Engineer: The target is [ribosomal protein bS18]-alanine N-acetyltransferase: MLGRLGISYDDGSKDPDEIFNIAGYVSVWYQGDEAHITEIAVKGTLRGRGVGELLLIGSLKAAIGHGSKVMTLEARVSNFIAHRLYQKYSFKSVGIRKAYYSDNREDAVIMTTSPIDTPDYSALFNGLQESYLARWGRMDIQEY

The starting binder is a nanobody, numbered sequentially along its chain: EVQLVESGGGLVQAGGSLRLSCVASGITLDGDFLAWYRQPPGNERDWVATIFDVGTAYADSVKGRFTVSRDNAKNTLYLQMNSLEPEDTATYYCWDVLDDIWGQGTLVTVSS

In silico complex, binder last:
């Protein structure tokens, strides 16, 4: 089952039914106890503004609400910004796929969370969400 | 105090080999995401190699020539560099990516 979440930015005239004005989006595939991020993308002009972290937060909320026990993803082995973001939310490396990305044949690191359906994870995740809100303020995440 | 200290750089002829070491103190180098970067003269830092808990990865320009490894008992990260080329001339840095701790760098000069 595939779910999609997006973040729209406010320019004073946005239309929520259209895809323009989208700051970023994430796609999540649910299978069994696993929620797998298949794609996460942030508009280039909006990088470094907390959009990627908000998409990850939204994905985790959706996975917990779906009843998933772990979340997984792939990241380019050279993408240290993503590695740090994911580690902050408990992701750890569990595998490497050689020549995974077709554009430059870059390897991927496969990462997975600790169990997200536990009180320990809820405590971690709530604290991270509070820190996010304190730094960036409120943004809306929408299903598409 | 947390420190990463690189060593093993120097002047070497093209085709030669060097082994760089990165010794940590105040932190244990047994975690995930330990990396080597290099900064060629007048250029930005470029990724070279990363060691993960589950394996290693390399930039295309060094695959087959460089090997990253670690020795947990010595708290040391290594970079074995073979078949060196003048384009490998750079200051080499180790980086604990997750803790965001850099070493001071060690200079490698490869003469043609």
């Amino acid at each position: 089952m595939l779910g999609r979440l997006g973040i729209s930015y406010d320019d004073g005239s946005k239309d929520p039914d259209e895809i323009f004005n989208i700051a970023g989006y994430v796609s999540v595939w649910y299978q069994g106890d696993e929620a797998h991020i298949t794609e996460i993308a942030v508009k280039g002009t909006l990088r470094g503004r907390g959009v990627g972290e908000l998409l990850l937060i939204g994905s985790l909320k959706a996975a917990i609400g779906h009843g998933s026990k772990v979340m997984t993803l792939e990241a380019r082995v050279s993408n240290f910004i993503a590695h740090r973001l994911y580690q902050k939310y408990s992701f750890k490396s569990v595998g490497i796929r050689k020549a995974y990305y077709s554009d430059n044949r870059e390897d991927a690191v496969i990462m997975t969370t600790s169990p997200i359906d536990t009180p320990d994870y809820s405590a971690l995740f709530n604290g991270l969400q509070e820190s996010y809100l304190a730094r960036w303020g409120r943004m809306d995440i929408q299903e598409y | 105090e947390v420190q990463l200290v690189e060593s093993g750089g120097g002047l070497v002829q093209a085709g030669g080999s060097l082994r760089l070491s990165c010794v940590a103190s105040g932190i244990t180098l047994d975690g995930d995401f330990l990396a080597w970067y290099r900064q060629p003269p007048g250029n930005e830092r470029d990724w070279v190699a990363t060691i993960f808990d589950v394996g290693t990865a390399y930039a295309d320009s060094v695959k087959g020539r460089f090997t990253v490894s670690r020795d947990n008992a010595k708290n040391t990260l290594y970079l074995q560099m073979n078949s060196l080329e003048p384009e490998d001339t750079a200051t080499y840095y180790c980086w604990d990516v997750l803790d965001d701790i850099w070493g001071q760098g060690t200079l490698v000069t490869v003469s043609s």

Analyst: Every structure and binding outcome here comes from computation, not experiment.

Engineer: The first candidate combines F33E, G55E and D100N. In the binder, F33 in CDR1 rests against target H83, V109 and M111, G55 in CDR2 grazes target I96, and D100 in CDR3 forms a salt bridge with target R84. Can it out-bind the starting design in the predictions?

Analyst: No, it falls far short. No reliable binding pose emerges, so the start remains the parent. Asparagine lacks the charge that pairs with R84, which may matter, but the three edits can't be separated here.

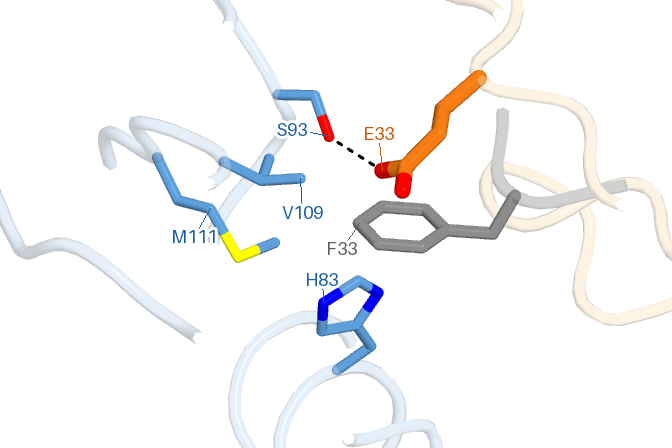
F33E is shown near target H83, S93, V109 and M111, with the old side chain gray, the new one orange and target residues blue. These views use one predicted model apiece and draw its polar contacts as dashes; the text counts only contacts that most of the models share.

Engineer: Take F33L, F52W and D100N. Binder F52, in CDR2, lies against target V77, I96 and V109, while F33 and D100 have the contacts just described. Is this set predicted to help or hurt?

Analyst: It hurts badly, leaving no trustworthy placement. Resizing two hydrophobic side chains while removing a salt bridge could spoil the fit in several ways.

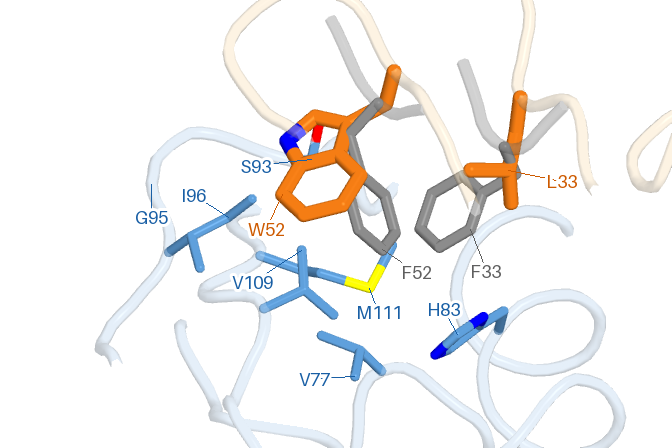
F52W and F33L are overlaid on the parent's pose near target V77, H83, I96, V109 and M111.

Engineer: Should I expect A57N, V97E and D100Q to boost binding? Binder A57, in CDR2, touches target V77. V97, in CDR3, meets target F80 and hydrogen-bonds through its backbone to R84, the partner of D100.

Analyst: No, expect a steep decline. The modelled complex is too uncertain to read. Polar groups may be unwelcome beside V77 and F80, and glutamine can't preserve the salt bridge.

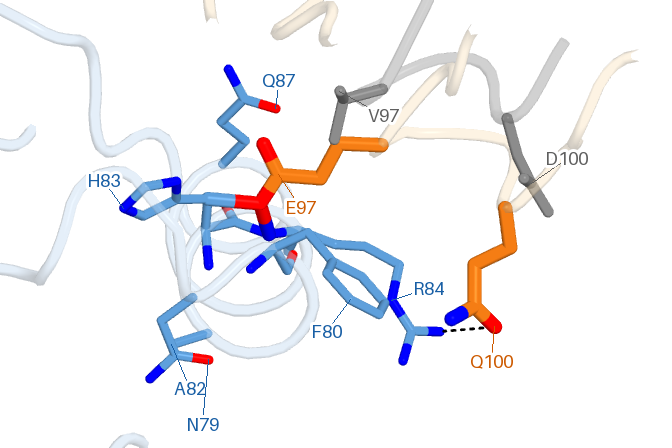
V97E and D100Q are shown with target F80, H83, R84 and Q87.

Engineer: Does V97I alone, at that contact with target F80 and R84, make a better or a worse predicted binder?

Analyst: Neither; it stays comparable, and the edit isn't kept. Isoleucine retains the F80 contact and the backbone hydrogen bond, and also leans on R84. There seems to be room for an extra carbon, but little reward.

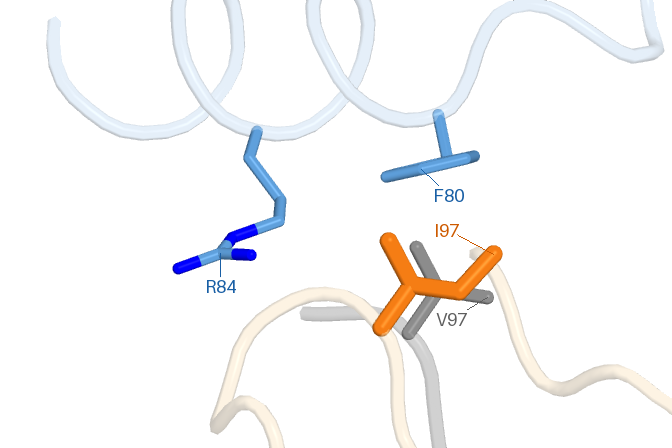
V97I is shown beside target F80 and R84.

Engineer: Could F33E, F52L and V54G cost the binder some grip? Both phenylalanines touch the patch around target V109, and V54, in CDR2, lies along the target strand from S93 to I96.

Analyst: Yes, the predicted grip loosens. Binder E33 touches target F80 and hydrogen-bonds to H83, L52 meets target S93, I96 and V109, and framework Y37 gains contact with F80. However, G54 only skims the strand, and binder D32 loses a hydrogen bond to S93. Reduced CDR2 packing may outweigh the gains.

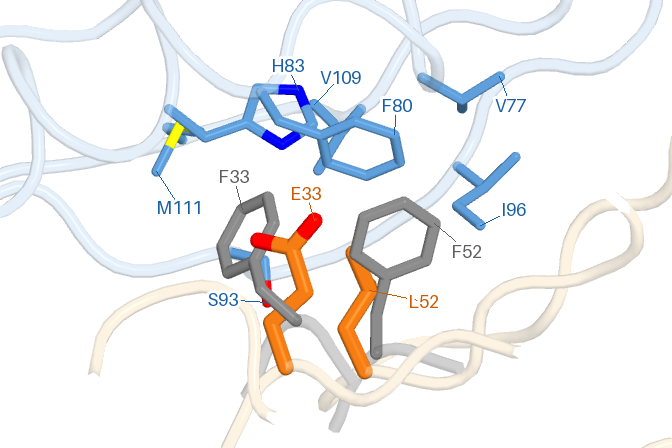
F52L and F33E are shown among target V77, F80, H83, S93, I96 and V109.

Engineer: F52Q alone replaces the ring against target V77, I96 and V109. Can this candidate out-bind the parent in the model?

Analyst: No, it falls well short, with no dependable pose. Those three target side chains are nonpolar, so a polar amide is probably a poor substitute for the ring covering them.

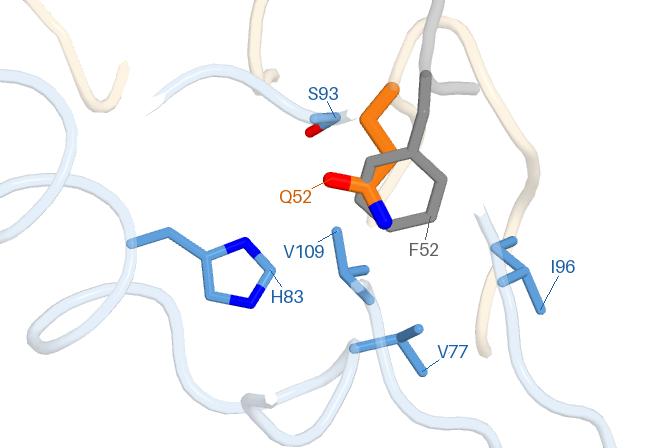
F52Q is shown with target V77, H83, S93, I96 and V109.

Engineer: Does F33D, replacing the ring against target H83, V109 and M111, help or hurt predicted binding?

Analyst: It hurts greatly, and the binder can't be placed with confidence. Aspartate may give up the ring's packing while being too short to reach a compensating polar partner.

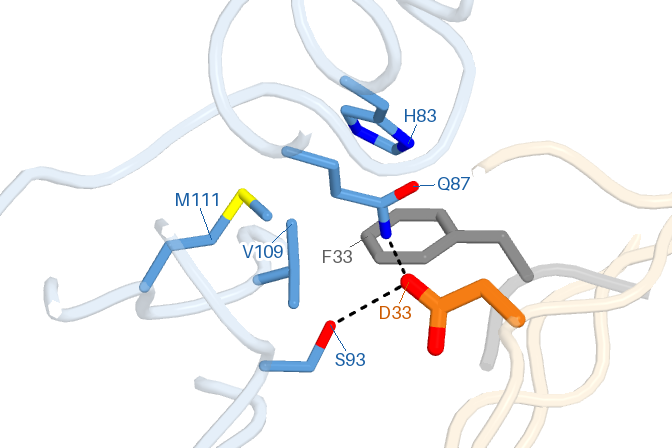
F33D is shown near target H83, Q87, V109 and M111.

Engineer: Binder D53, in CDR2, only brushes target S93. Should I expect D53S to boost binding?

Analyst: No, expect essentially no change, so the parent stays. Serine gains a hydrogen bond to S93, but that may merely replace one with water.

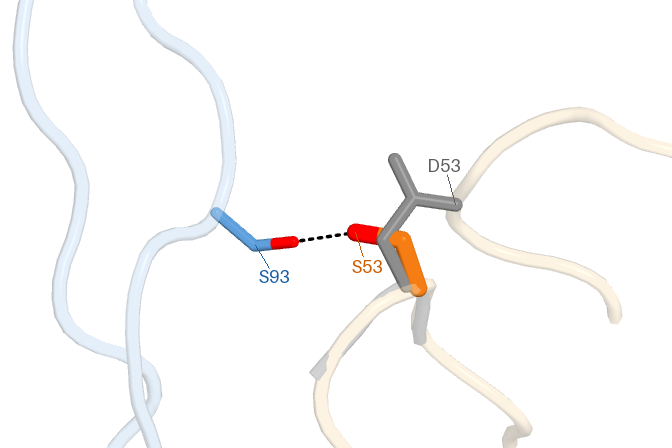
D53S is shown beside target S93.

Engineer: D100W changes the residue that lies against target R84 and pairs with its charge. Is the prediction a better or a worse binder?

Analyst: A much worse binder, with no credible pose. Tryptophan can stack against arginine, but this site seems to prefer a compact negative charge.

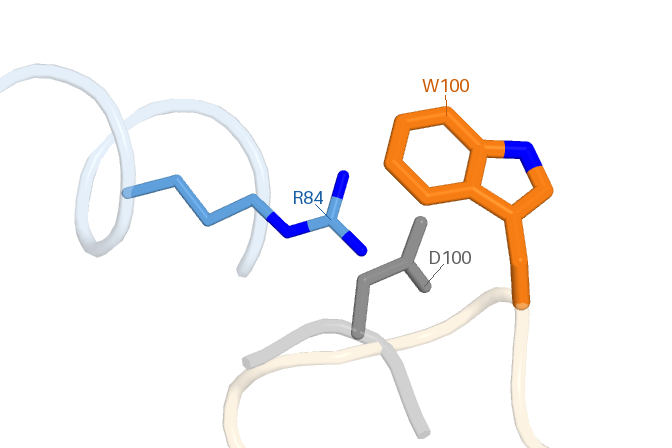
D100W is overlaid on the parent's pose beside target R84.

Engineer: Binder D32, in CDR1, hydrogen-bonds to target S93 at both backbone and side chain. Could D32M cost some grip?

Analyst: Yes, the modelled grip loosens sharply, and the placement becomes uncertain. Methionine can't reproduce those bonds, which this parent may rely on.

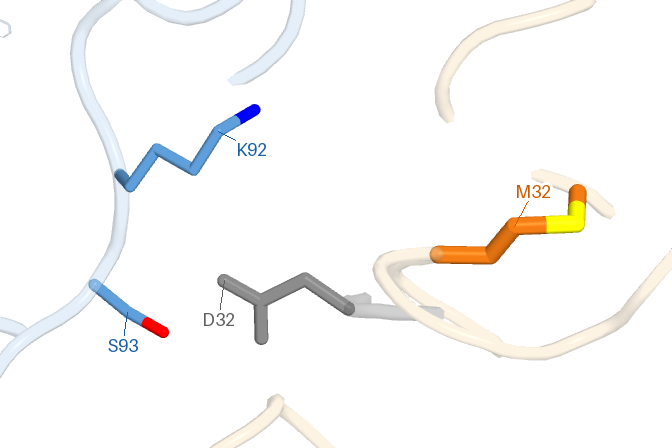
D32M is shown with target K92 and S93.

Engineer: Now F33E comes alone, replacing the ring on target H83, V109 and M111. Can it out-bind the parent in the predictions?

Analyst: Yes, it can, and it becomes the parent. E33 stays against H83 and hydrogen-bonds to target H83 and Q87. Binder Y37, W47 and T50 gain contact with target F80, although D32 lets go of S93. Glutamate's extra carbon plausibly supplies the reach aspartate lacks. The earlier losses with F33E therefore seem to stem from its companion edits or the combinations.

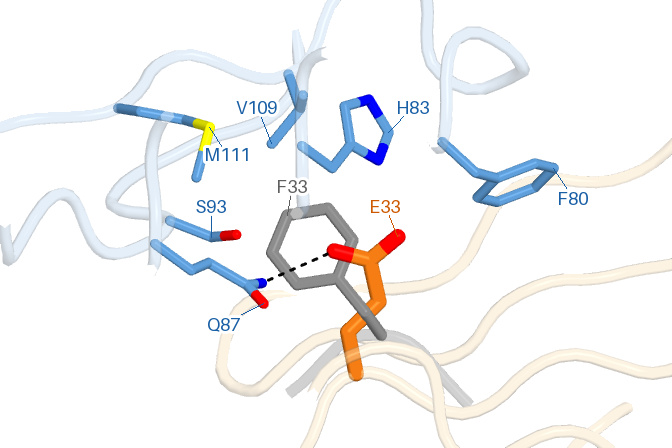
F33E is shown among target F80, H83, Q87, V109 and M111.

Engineer: On this parent, are D32L, D53S and V54K predicted to help or hurt? Neither aspartate now holds a steady target contact, and V54 lies along target S93, V94 and G95.

Analyst: They help, and all three carry forward. S53 hydrogen-bonds to the backbone of target S93, while K54 makes a backbone hydrogen bond to S93 and touches V94. L32 has no stable contact, so position 32 may be replaceable now that its bonds are gone. Binder W47, T50 and V97 lose packing against target S78, F80 and R84, respectively. The new bonds to the strand may outweigh that, but no single edit can take the credit.

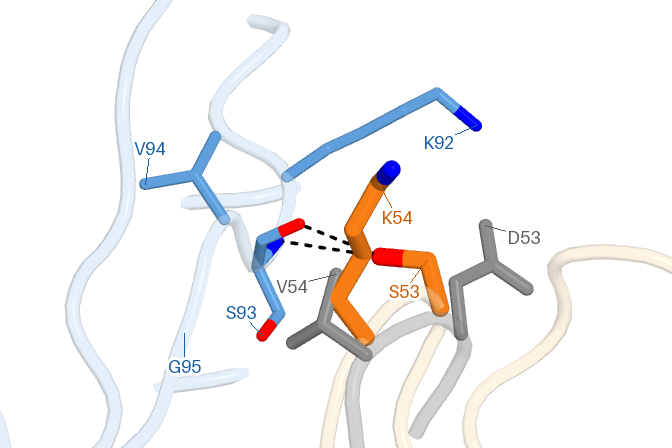
V54K and D53S are shown along target K92, S93, V94 and G95.

Engineer: Should I expect a boost from E33S, A57I and V97E? Binder E33 bonds to target H83 and Q87, A57 touches target V77, and V97 meets target F80 and R84.

Analyst: No, expect a large decline, with no clear pose. Serine is probably too short to bridge H83 and Q87, and V97E again puts a charge by F80, though neither is tested alone.

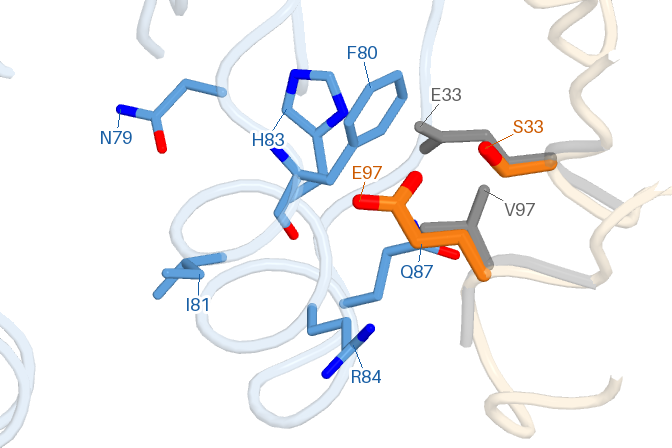
V97E and E33S are overlaid on the parent's pose near target F80, H83, R84 and Q87.

Engineer: Consider F52L, K54G and D100N. Binder F52 now touches target V77, H83, S93, I96 and V109, K54 holds target S93 and V94, and D100 pairs with target R84. Do they make a better or a worse predicted binder?

Analyst: A far worse one, whose contacts can't be assigned. Less hydrophobic cover, a floppier CDR2 and the missing salt bridge could all contribute.

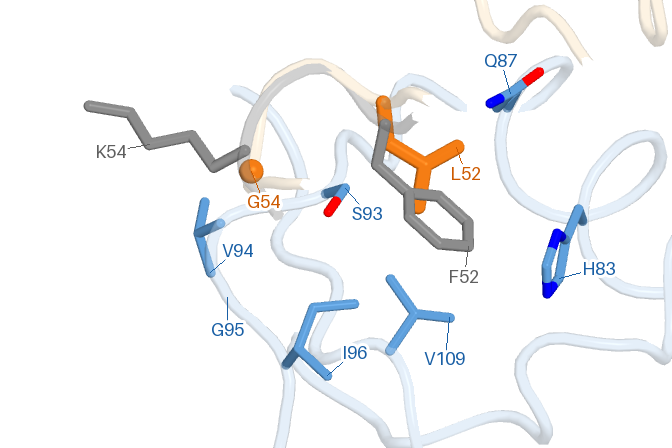
F52L and K54G are shown with target H83, S93, V94, I96 and V109.

Engineer: Could G55L, T56L and L98W cost some grip? In CDR2, G55 and T56 graze target I96, with T56 also near target K98. In CDR3, L98 lightly touches target R84 and Q87.

Analyst: Yes, the computed grip loosens severely, and no convincing pose remains. Such faint original contacts don't explain the loss. Added bulk or an altered loop shape is only a guess.

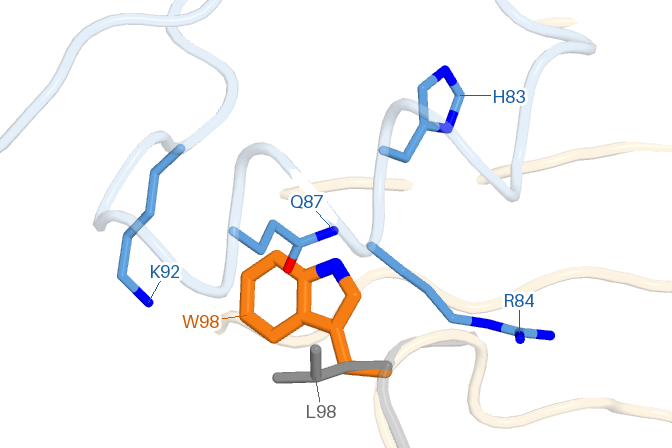
L98W is overlaid on the parent's pose near target H83, R84, Q87 and K92.

Engineer: E33R reverses the charge facing target H83 and Q87. Can this candidate out-bind the parent in the model?

Analyst: No, it falls far short and has no reliable placement. Arginine is longer, and its side chain donates hydrogen bonds where glutamate accepts them, so it probably mismatches these partners.

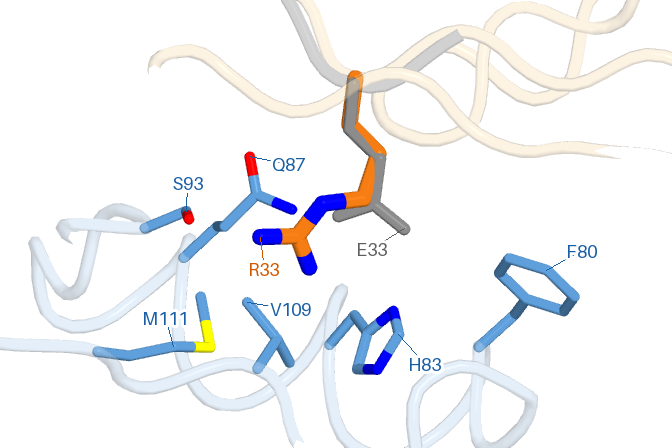
E33R is overlaid on the parent's pose near target F80, H83, Q87 and V109.

Engineer: Do K54S, V97W and D100Q help or hurt in the predictions? Binder K54 sits at target S93 and V94, V97 at target F80 and R84, and D100 at R84.

Analyst: They hurt heavily, leaving the pose unresolved. Tryptophan may crowd F80, and serine may lose packing on V94. Every candidate that replaces D100 fares far worse, which points to the salt bridge, though only D100W isolates that position.

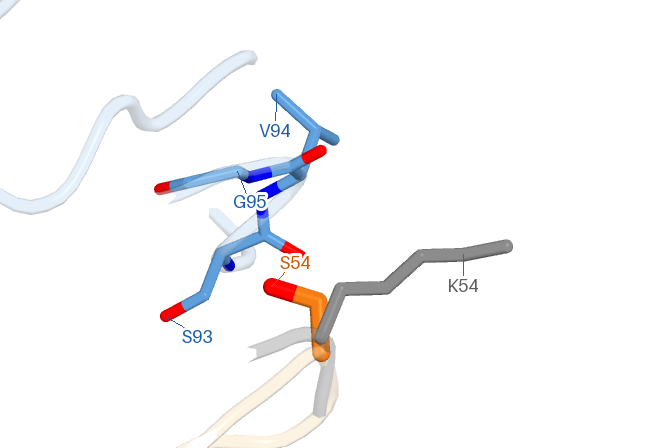
K54S is shown beside target S93, V94 and G95.

Engineer: Which design comes out best overall?

Analyst: The one carrying D32L, F33E, D53S and V54K. It is predicted to bind far better than the start, with moderate confidence in its interface: EVQLVESGGGLVQAGGSLRLSCVASGITLDGLELAWYRQPPGNERDWVATIFSKGTAYADSVKGRFTVSRDNAKNTLYLQMNSLEPEDTATYYCWDVLDDIWGQGTLVTVSS

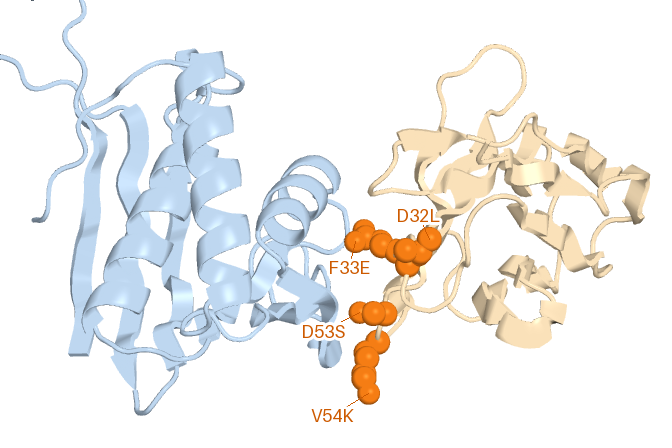
The whole final complex is shown with the target pale blue, the binder pale orange and side chains that differ from the start as orange spheres.

Engineer: What does this target want from a binder?

Analyst: The predictions favor glutamate at binder position 33 to reach target H83 and Q87, phenylalanine at 52 to cover target V77, I96 and V109, and aspartate at 100 to pair with target R84. They place binder Y37, W47, W95 and a modest hydrophobic residue at 97, valine or isoleucine, around target F80, with binder A57 against V77. They also favor binder S53 and K54 bonding to target S93, a gain seen only together with L32.

They disfavor aspartate or arginine at 33, glutamine at 52, losing the charge at 100, and methionine at 32 while the aspartate there still bonds to S93. The evidence against shrinking 52 and 54, putting charge or a large ring at 97, or enlarging 55, 56 and 98 is less direct, since it comes only from combined edits.